# Side-chain chemistry at the surface of an acyl carrier protein

A surface that mixes greasy side chains with hydroxyls and charges poses a double problem: a binder must cover the nonpolar parts while giving partners to the polar groups it shields from water. The target here, an acyl carrier protein from Streptomyces bohaiensis, presented such a surface to a 93-residue minibinder. All structures, and all verdicts on binding, came from computation rather than experiment.

Target sequence: MNDQHAAATAGPSEDERAVQDWVLERLAAHLEVPVEQLPEDAVFTEVGLSSIRAVELVTEIEEQYDLELSPVLLYDHPSVLEVARRVTEARRGVAAGADG

Starting binder: SFDFLQLAREAIEKAENAKSAEEALDTLSPVLKALKKQYDITAKTEEELRELLKKSPSEETAEAIEKRANDLGSISIAIARIQDAILEVKKNN

Modelled complex:
């Protein structure tokens, strides 16, 4: 069953959810807390992520997904879900653009 | 707005508490690379906004240019501070 028509009403896609889960795990590692203590859509400044750790996290995201991202990505996309959506969008753009 | 000077301060403090020169450089070098990348992005955005302002004057565009100019200043200072810290680490090895 295809949910093409539900894009405007659905939550995050399967791809977005996978990125969200991965970023949340890495965020938990940087904060040295169990991932279960973080909201699924954690706001980076509210959970206490420092500026240097934010830059480190962006670097890890670039390496994991083979992307070039703004070093201040987390300022422009201040929550885990917003980052996951931006990363998924970038992955889809690279896949489409790289082929022409 | 993002605080580039705070980023530099945090990186330098972490490097000062590092157990070795290698650990200090592992902290400082990625931050320097990130700051230089952000400088180039911000400068390109400012240039594009100045072209837009010429074609379509607006207060919103002028404010966006001013924001980027302020960011470039802060990034430049942050870069200089990180470069000085790297030189200090290398001098002591």
């Amino acid at each position: 069953m295809n949910d093409q028509h539900a894009a405007a009403t659905a939550g995050p896609s399967e791809d977005e959810r996978a990125v969200q889960d991965w970023v949340l795990e890495r965020l938990a590692a940087h904060l040295e807390v169990p991932v279960e203590q973080l909201p699924e859509d954690a706001v980076f400044t509210e959970v206490g992520l420092s500026s240097i750790r934010a830059v480190e996290l962006v670097t890890e995201i670039e390496e994991q997904y083979d992307l070039e991202l703004s070093p201040v990505l987390l300022y422009d996309h201040p929550s885990v879900l917003e980052v996951a959506r931006r990363v998924t969008e970038a992955r889809r753009g690279v896949a489409a653009g790289a082929d022409g | 707005s993002f605080d580039f000077l705070q980023l530099a301060r945090e990186a330098i403090e972490k490097a000062e508490n590092a157990k070795s020169a290698e650990e200090a450089l592992d902290t400082l070098s990625p931050v320097l690379k990130a700051l230089k990348k952000q400088y180039d992005i911000t400068a390109k955005t400012e240039e594009e906004l100045r072209e837009l302002l010429k074609k379509s004057p607006s207060e919103e565009t002028a404010e966006a240019i001013e924001k980027r100019a302020n960011d470039l200043g802060s990034i430049s200072i942050a870069i200089a501070r990180i470069q000085d810290a790297i030189l200090e680490v290398k001098k002591n090895n």

The binder's first helix lay against target Ser51, Ile52, Val55 and Glu56. Its second helix met Glu62 and the target loop from Leu69 to Val72, and its N-terminus reached Tyr75. Each step was made on, and compared with, the parent sequence, meaning the best design up to that point.

## Glu10Phe and Lys14Gln

Together, Glu10Phe and Lys14Gln gave a far poorer predicted binder. In the binder's first helix, Glu10 had hydrogen-bonded to the backbone of target Ser51 and Ile52, while Lys14 formed a salt bridge with Glu56. The variant could not be placed reliably. Phenylalanine lacks a polar tip and glutamine lacks a charge, so either replacement could have been responsible.

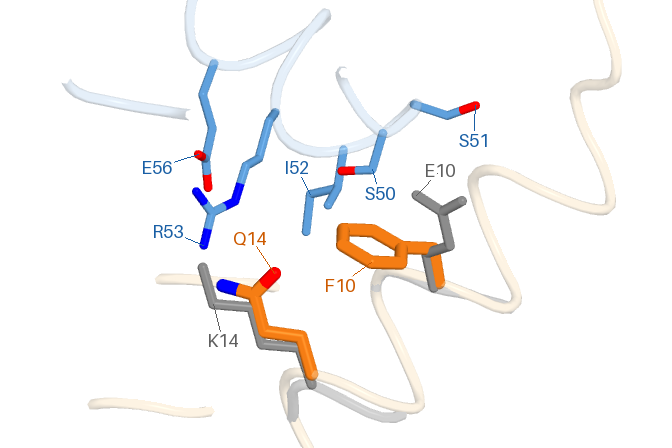
Glu10Phe and Lys14Gln on the parent's pose near target Ser51, Ile52 and Glu56, with old side chains gray, new ones orange and target residues blue. Dashes in these pictures mark polar contacts in a single prediction; only those that persist from model to model count as bonds in the text.

## Glu10Lys

Computed binding went down with Glu10Lys, and the binder's position became uncertain. A carboxylate can accept hydrogen bonds from backbone NH groups, whereas lysine's ammonium group only donates them. The Ser51–Ile52 backbone probably called for an acceptor.

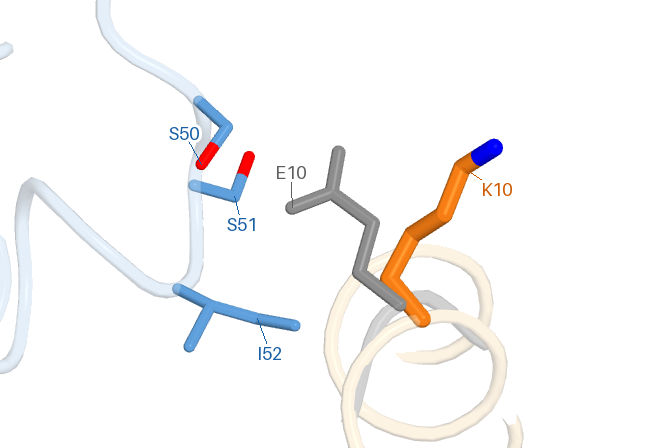
Glu10Lys beside target Ser50, Ser51 and Ile52.

## Leu7Met

Leu7Met was greatly inferior by the score. Leu7, in the binder's first helix, had rested on target Ser51, Ile52 and Val55, but the variant yielded no dependable model. Methionine is also nonpolar, so its slimmer, more flexible chain may have covered this patch less well.

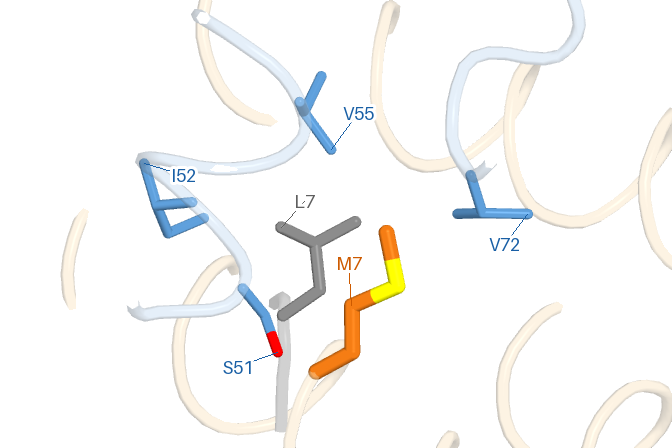
Leu7Met near target Ser51, Ile52, Val55 and Val72.

## Leu7Tyr

Predicted affinity was much higher with Leu7Tyr, which entered the parent sequence. Tyrosine touched target Ser51, Ile52 and Val55 just as leucine had, and binder Glu10 even lost its hydrogen bond to the Ile52 backbone. A broad, rigid ring plausibly covered the patch better than either leucine or methionine.

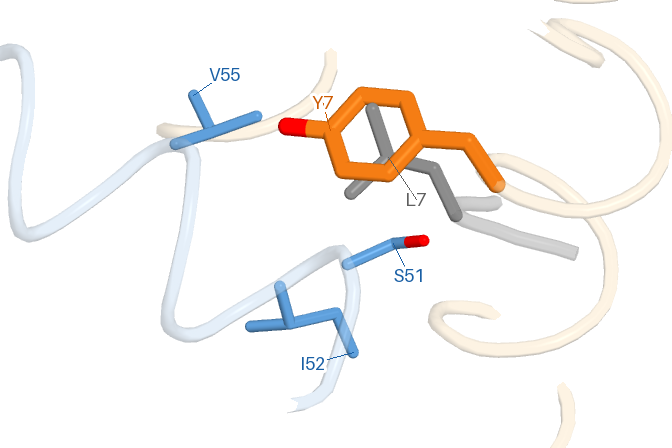
Leu7Tyr against target Ser51, Ile52 and Val55.

## Ala34Leu

The predicted effect of Ala34Leu was strongly negative. Ala34, in the binder's second helix, had sat against target Pro71, and with leucine no convincing complex emerged. A methyl group lets a helix approach closely, and a larger side chain may have held it away.

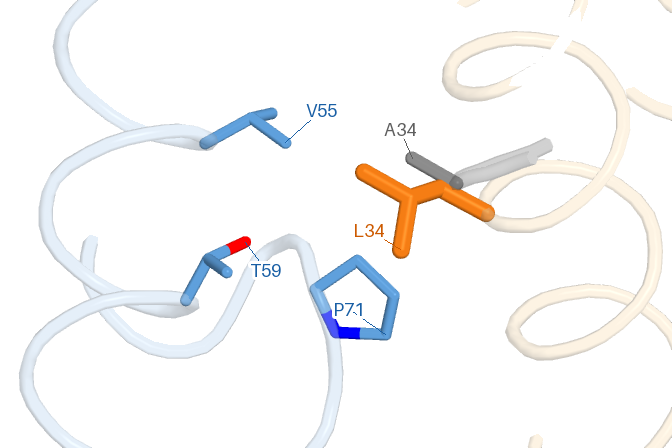
Ala34Leu near target Val55, Thr59 and Pro71.

## Gln38Arg

Gln38Arg made a much poorer predicted binder, with no secure placement. Gln38, a turn further along the second helix, had hydrogen-bonded to target Ser70 and packed against Pro71 and Val72. Arginine is longer, charged and unable to accept a hydrogen bond through its side chain, any of which might have spoiled that fit.

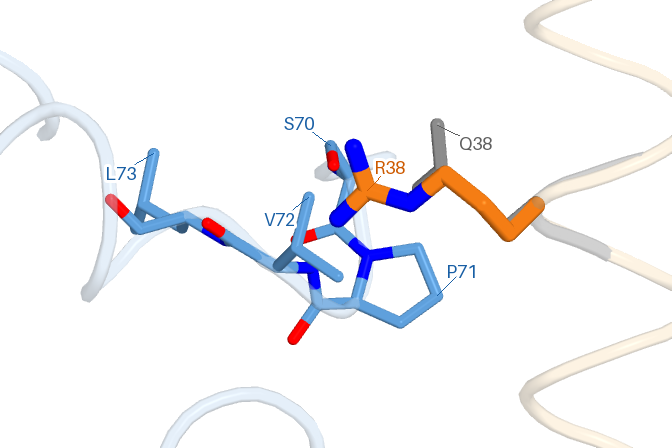
Gln38Arg on the parent's pose beside target Ser70, Pro71 and Val72.

## Phe4Tyr

Computed binding went up with Phe4Tyr, and the replacement was carried forward. Both rings, at the start of the binder's first helix, leaned on target Val72. The added hydroxyl had no evident partner, so the contacts left the gain unexplained.

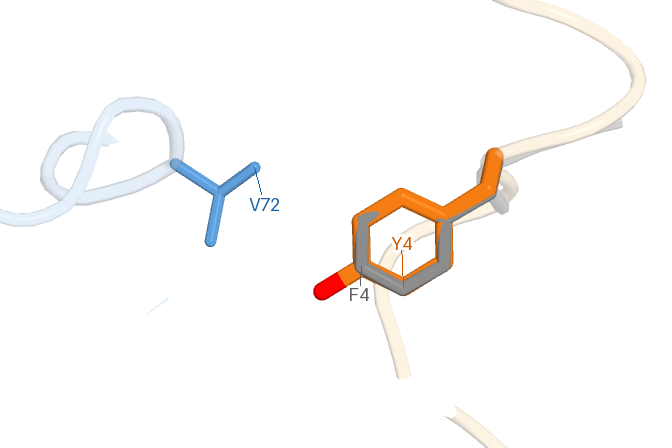
Phe4Tyr next to target Val72.

## Lys19Pro and Ile82Val

Predicted affinity was essentially unchanged by Lys19Pro with Ile82Val, and the pair was not kept. Position 19 lay in a binder loop and position 82 in its third helix. Neither touched the target consistently before or after, which fitted the neutral result.

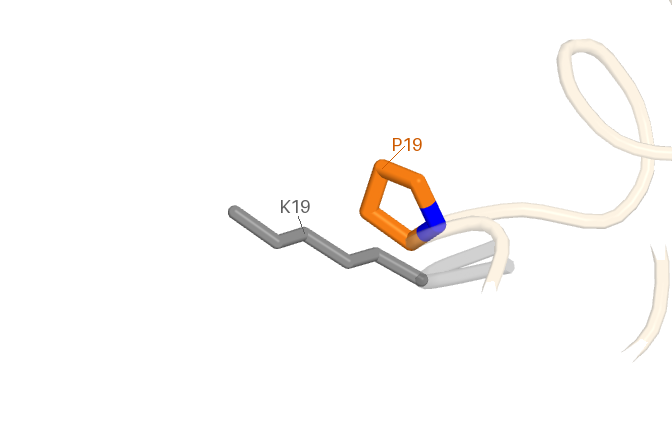
Lys19Pro, with no target residue close enough to be drawn.

## Glu10Ile

With Glu10Ile the design was far inferior by the score, and its docking was unresolved. In this parent, binder Glu10 only packed against target Ile52, so a nonpolar substitute might have seemed harmless. Yet isoleucine, like lysine, could not stand in for it, suggesting that the carboxylate mattered even where no hydrogen bond was modelled.

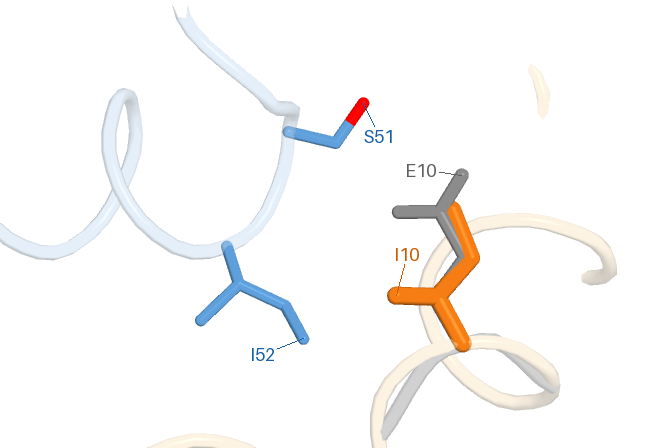
Glu10Ile on the parent's pose beside target Ser51 and Ile52.

## Phe2Leu and Lys37Asp

Combining Phe2Leu and Lys37Asp sent computed binding sharply down, leaving no trustworthy arrangement. Phe2, in the binder's N-terminal loop, had contacted target Ser51, Val72 and Tyr75. Lys37, in its second helix, had paired with Glu62, hydrogen-bonded to the Leu69 backbone and lain against Pro71. A ring was lost and a charge reversed, and this step could not separate their effects.

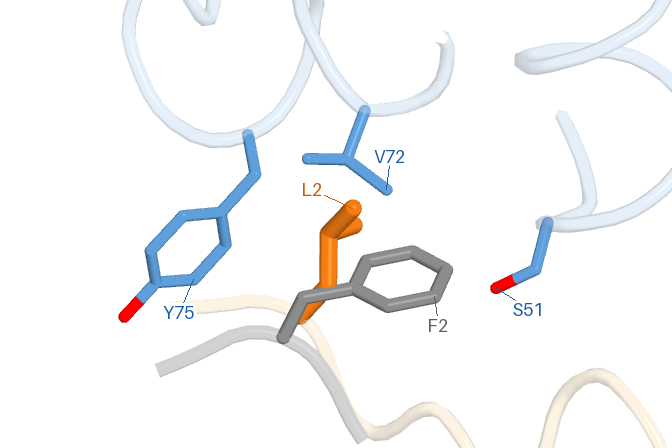
Phe2Leu on the parent's pose among target Ser51, Val72 and Tyr75.

## Lys37Ile

Lys37Ile had a large negative predicted effect. The binder settled in a different orientation, with Ile37 against target Val55 and without lysine's links to Glu62, Leu69 and Pro71. Those interactions had probably helped to fix the position of the second helix.

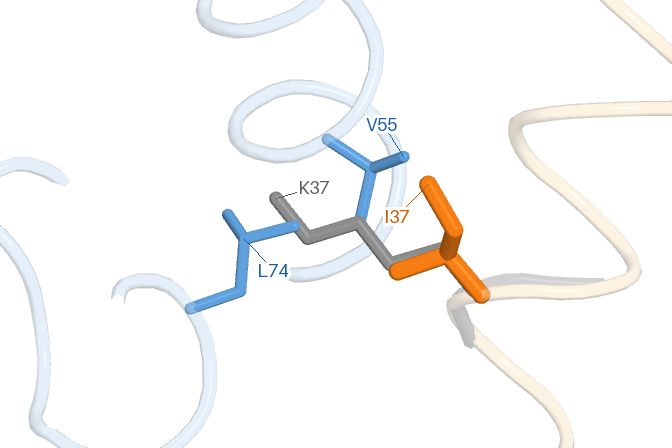
Lys37Ile near target Val55 and Leu74, with the old binder laid onto the new pose.

## Glu10His and Lys14Gln

Predicted affinity was far lower for Glu10His with Lys14Gln, and the model of the complex was unreliable. In the parent, binder Glu10 packed against target Ile52, while Lys14 merely grazed it. Losing the carboxylate was a plausible cause, given the earlier single replacements, but Lys14Gln could also have contributed.

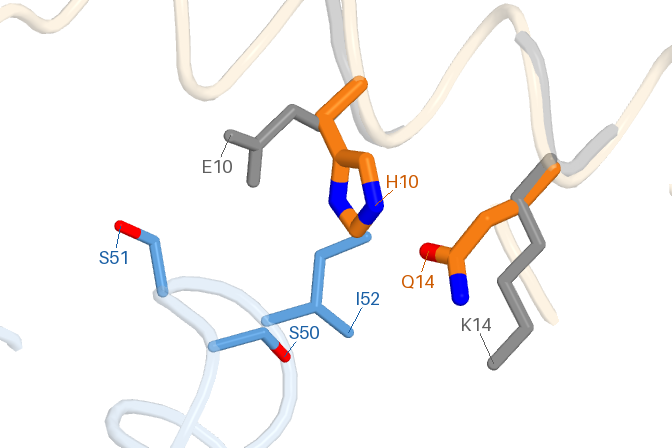
Glu10His and Lys14Gln on the parent's pose near target Ser50, Ser51 and Ile52.

## Phe2Leu

On its own, Phe2Leu produced a far poorer predicted binder that could not be positioned with confidence. Leucine presumably failed to span target Ser51, Val72 and Tyr75 as the ring had. This replacement was therefore enough to account for the earlier loss with Lys37Asp, whose own effect remained unknown.

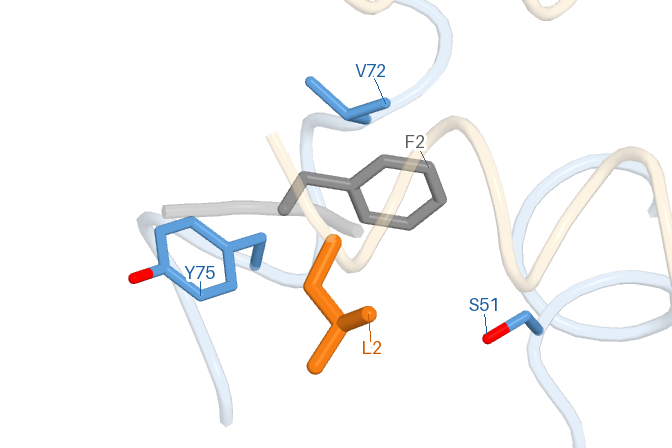
Phe2Leu on the parent's pose, facing target Ser51, Val72 and Tyr75.

## Lys37Leu

Computed binding dropped steeply with Lys37Leu, and no clear docking geometry remained. Like isoleucine, leucine offered hydrocarbon that might suit target Pro71, but nothing for Glu62 or the Leu69 backbone. Both results pointed to lysine's long reach and charged tip.

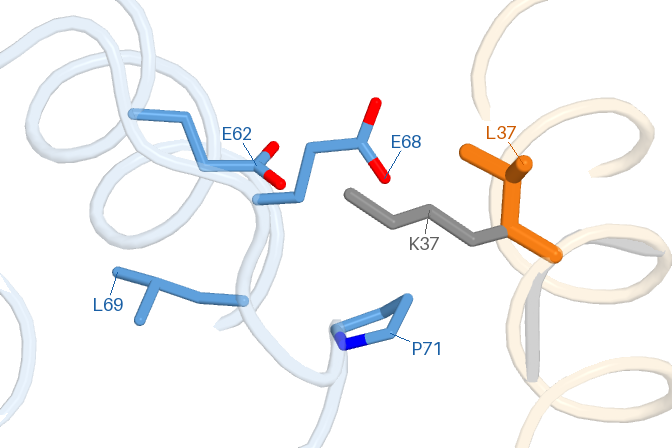
Lys37Leu on the parent's pose near target Glu62, Leu69 and Pro71.

## Ala34Phe

Ala34Phe proved much inferior by the score. Alanine's contact with target Pro71 gave way to an ill-defined complex, as it had with leucine. Since branched and aromatic side chains fared alike, lack of room was the simplest inference.

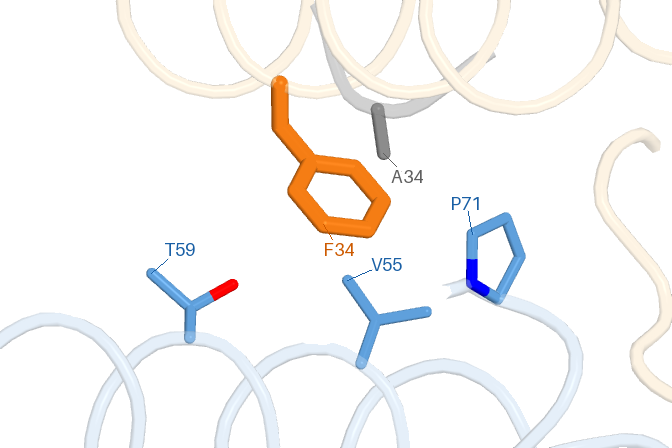
Ala34Phe near target Val55, Thr59 and Pro71.

## Pro30Arg and Val31Ser

The predicted effect of Pro30Arg with Val31Ser was positive, and both joined the parent sequence. Neither position, in the binder's second helix, had lasting target contact in the parent; afterwards Arg30 still had none, and Ser31 only brushed target Ile52. However, binder Glu10 regained its packing on Ser51 and its hydrogen bonds to the Ser51 and Ile52 backbone. The benefit may thus have been indirect, through a small shift of the helices, and could not be assigned to either replacement.

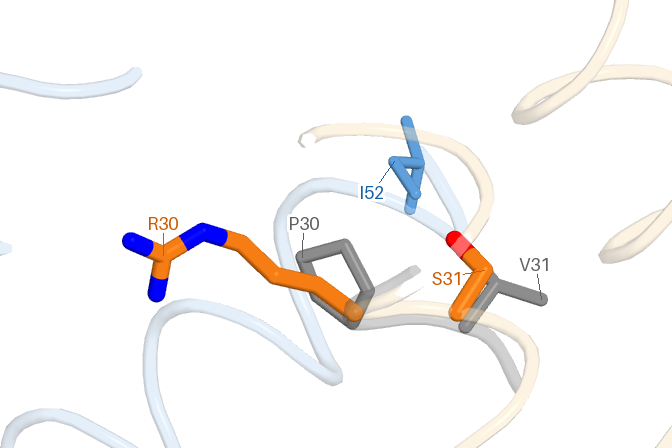
Val31Ser and Pro30Arg near target Ile52.

## Ser1Trp and Tyr4Phe

Ser1Trp with Tyr4Phe left predicted affinity much lower. Binder Ser1 had made a backbone hydrogen bond to target Tyr75, whereas Trp1 held no stable contact. Phe4 hardly reached Val72, on which Tyr4 had packed. The N-terminal segment appeared to have loosened, though the share of each replacement was unclear.

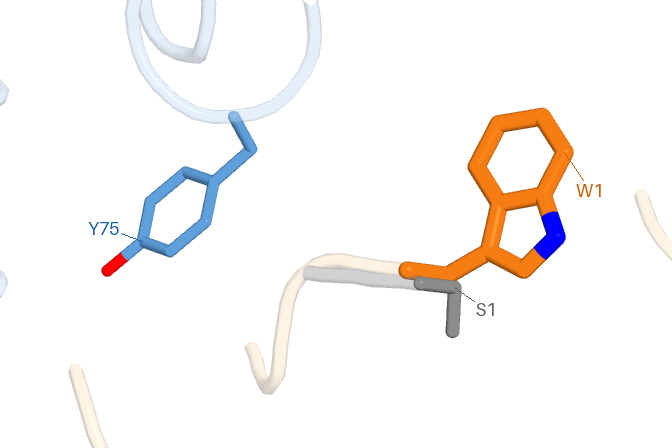
Ser1Trp near target Tyr75.

## What this target asks of a binder

The best design carried Phe4Tyr, Leu7Tyr, Pro30Arg and Val31Ser, and was a far better predicted binder than the starting one, with a confidently modelled interface.

Final binder: SFDYLQYAREAIEKAENAKSAEEALDTLSRSLKALKKQYDITAKTEEELRELLKKSPSEETAEAIEKRANDLGSISIAIARIQDAILEVKKNN

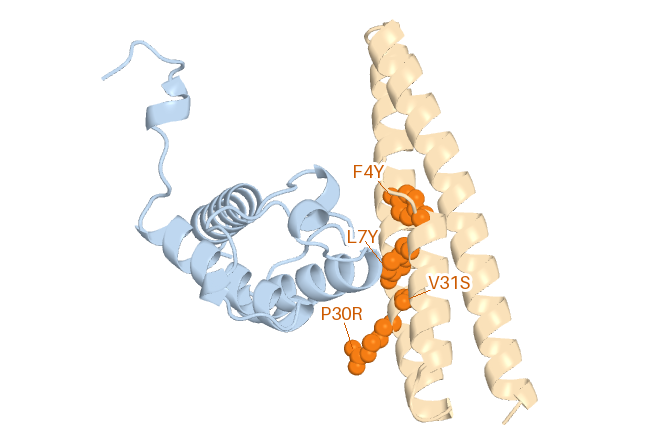
The final complex, with the target pale blue, the binder pale orange and side chains that differ from the start as orange spheres.

The predictions favored aromatic rings near the binder's N-terminus: Phe2 against target Ser51, Val72 and Tyr75, Tyr4 on Val72, and Tyr7 over Ser51, Ile52 and Val55. They also favored matched polar groups: Glu10 at the Ser51–Ile52 backbone, Lys37 reaching Glu62 and the Leu69 backbone, and Gln38 at Ser70. Binder Lys14 paired with Glu56 in the final model, despite the like charge of Arg53 nearby, but was never replaced alone. Arg30 and Ser31 were supported only as a pair.

The predictions argued against leucine at position 2, methionine at 7, arginine at 38, and giving up the native charge at 10 or 37. Position 34, facing target Pro71, did best as a small alanine. Added bulk was favored at position 7, but as a general recipe it did not suit this surface.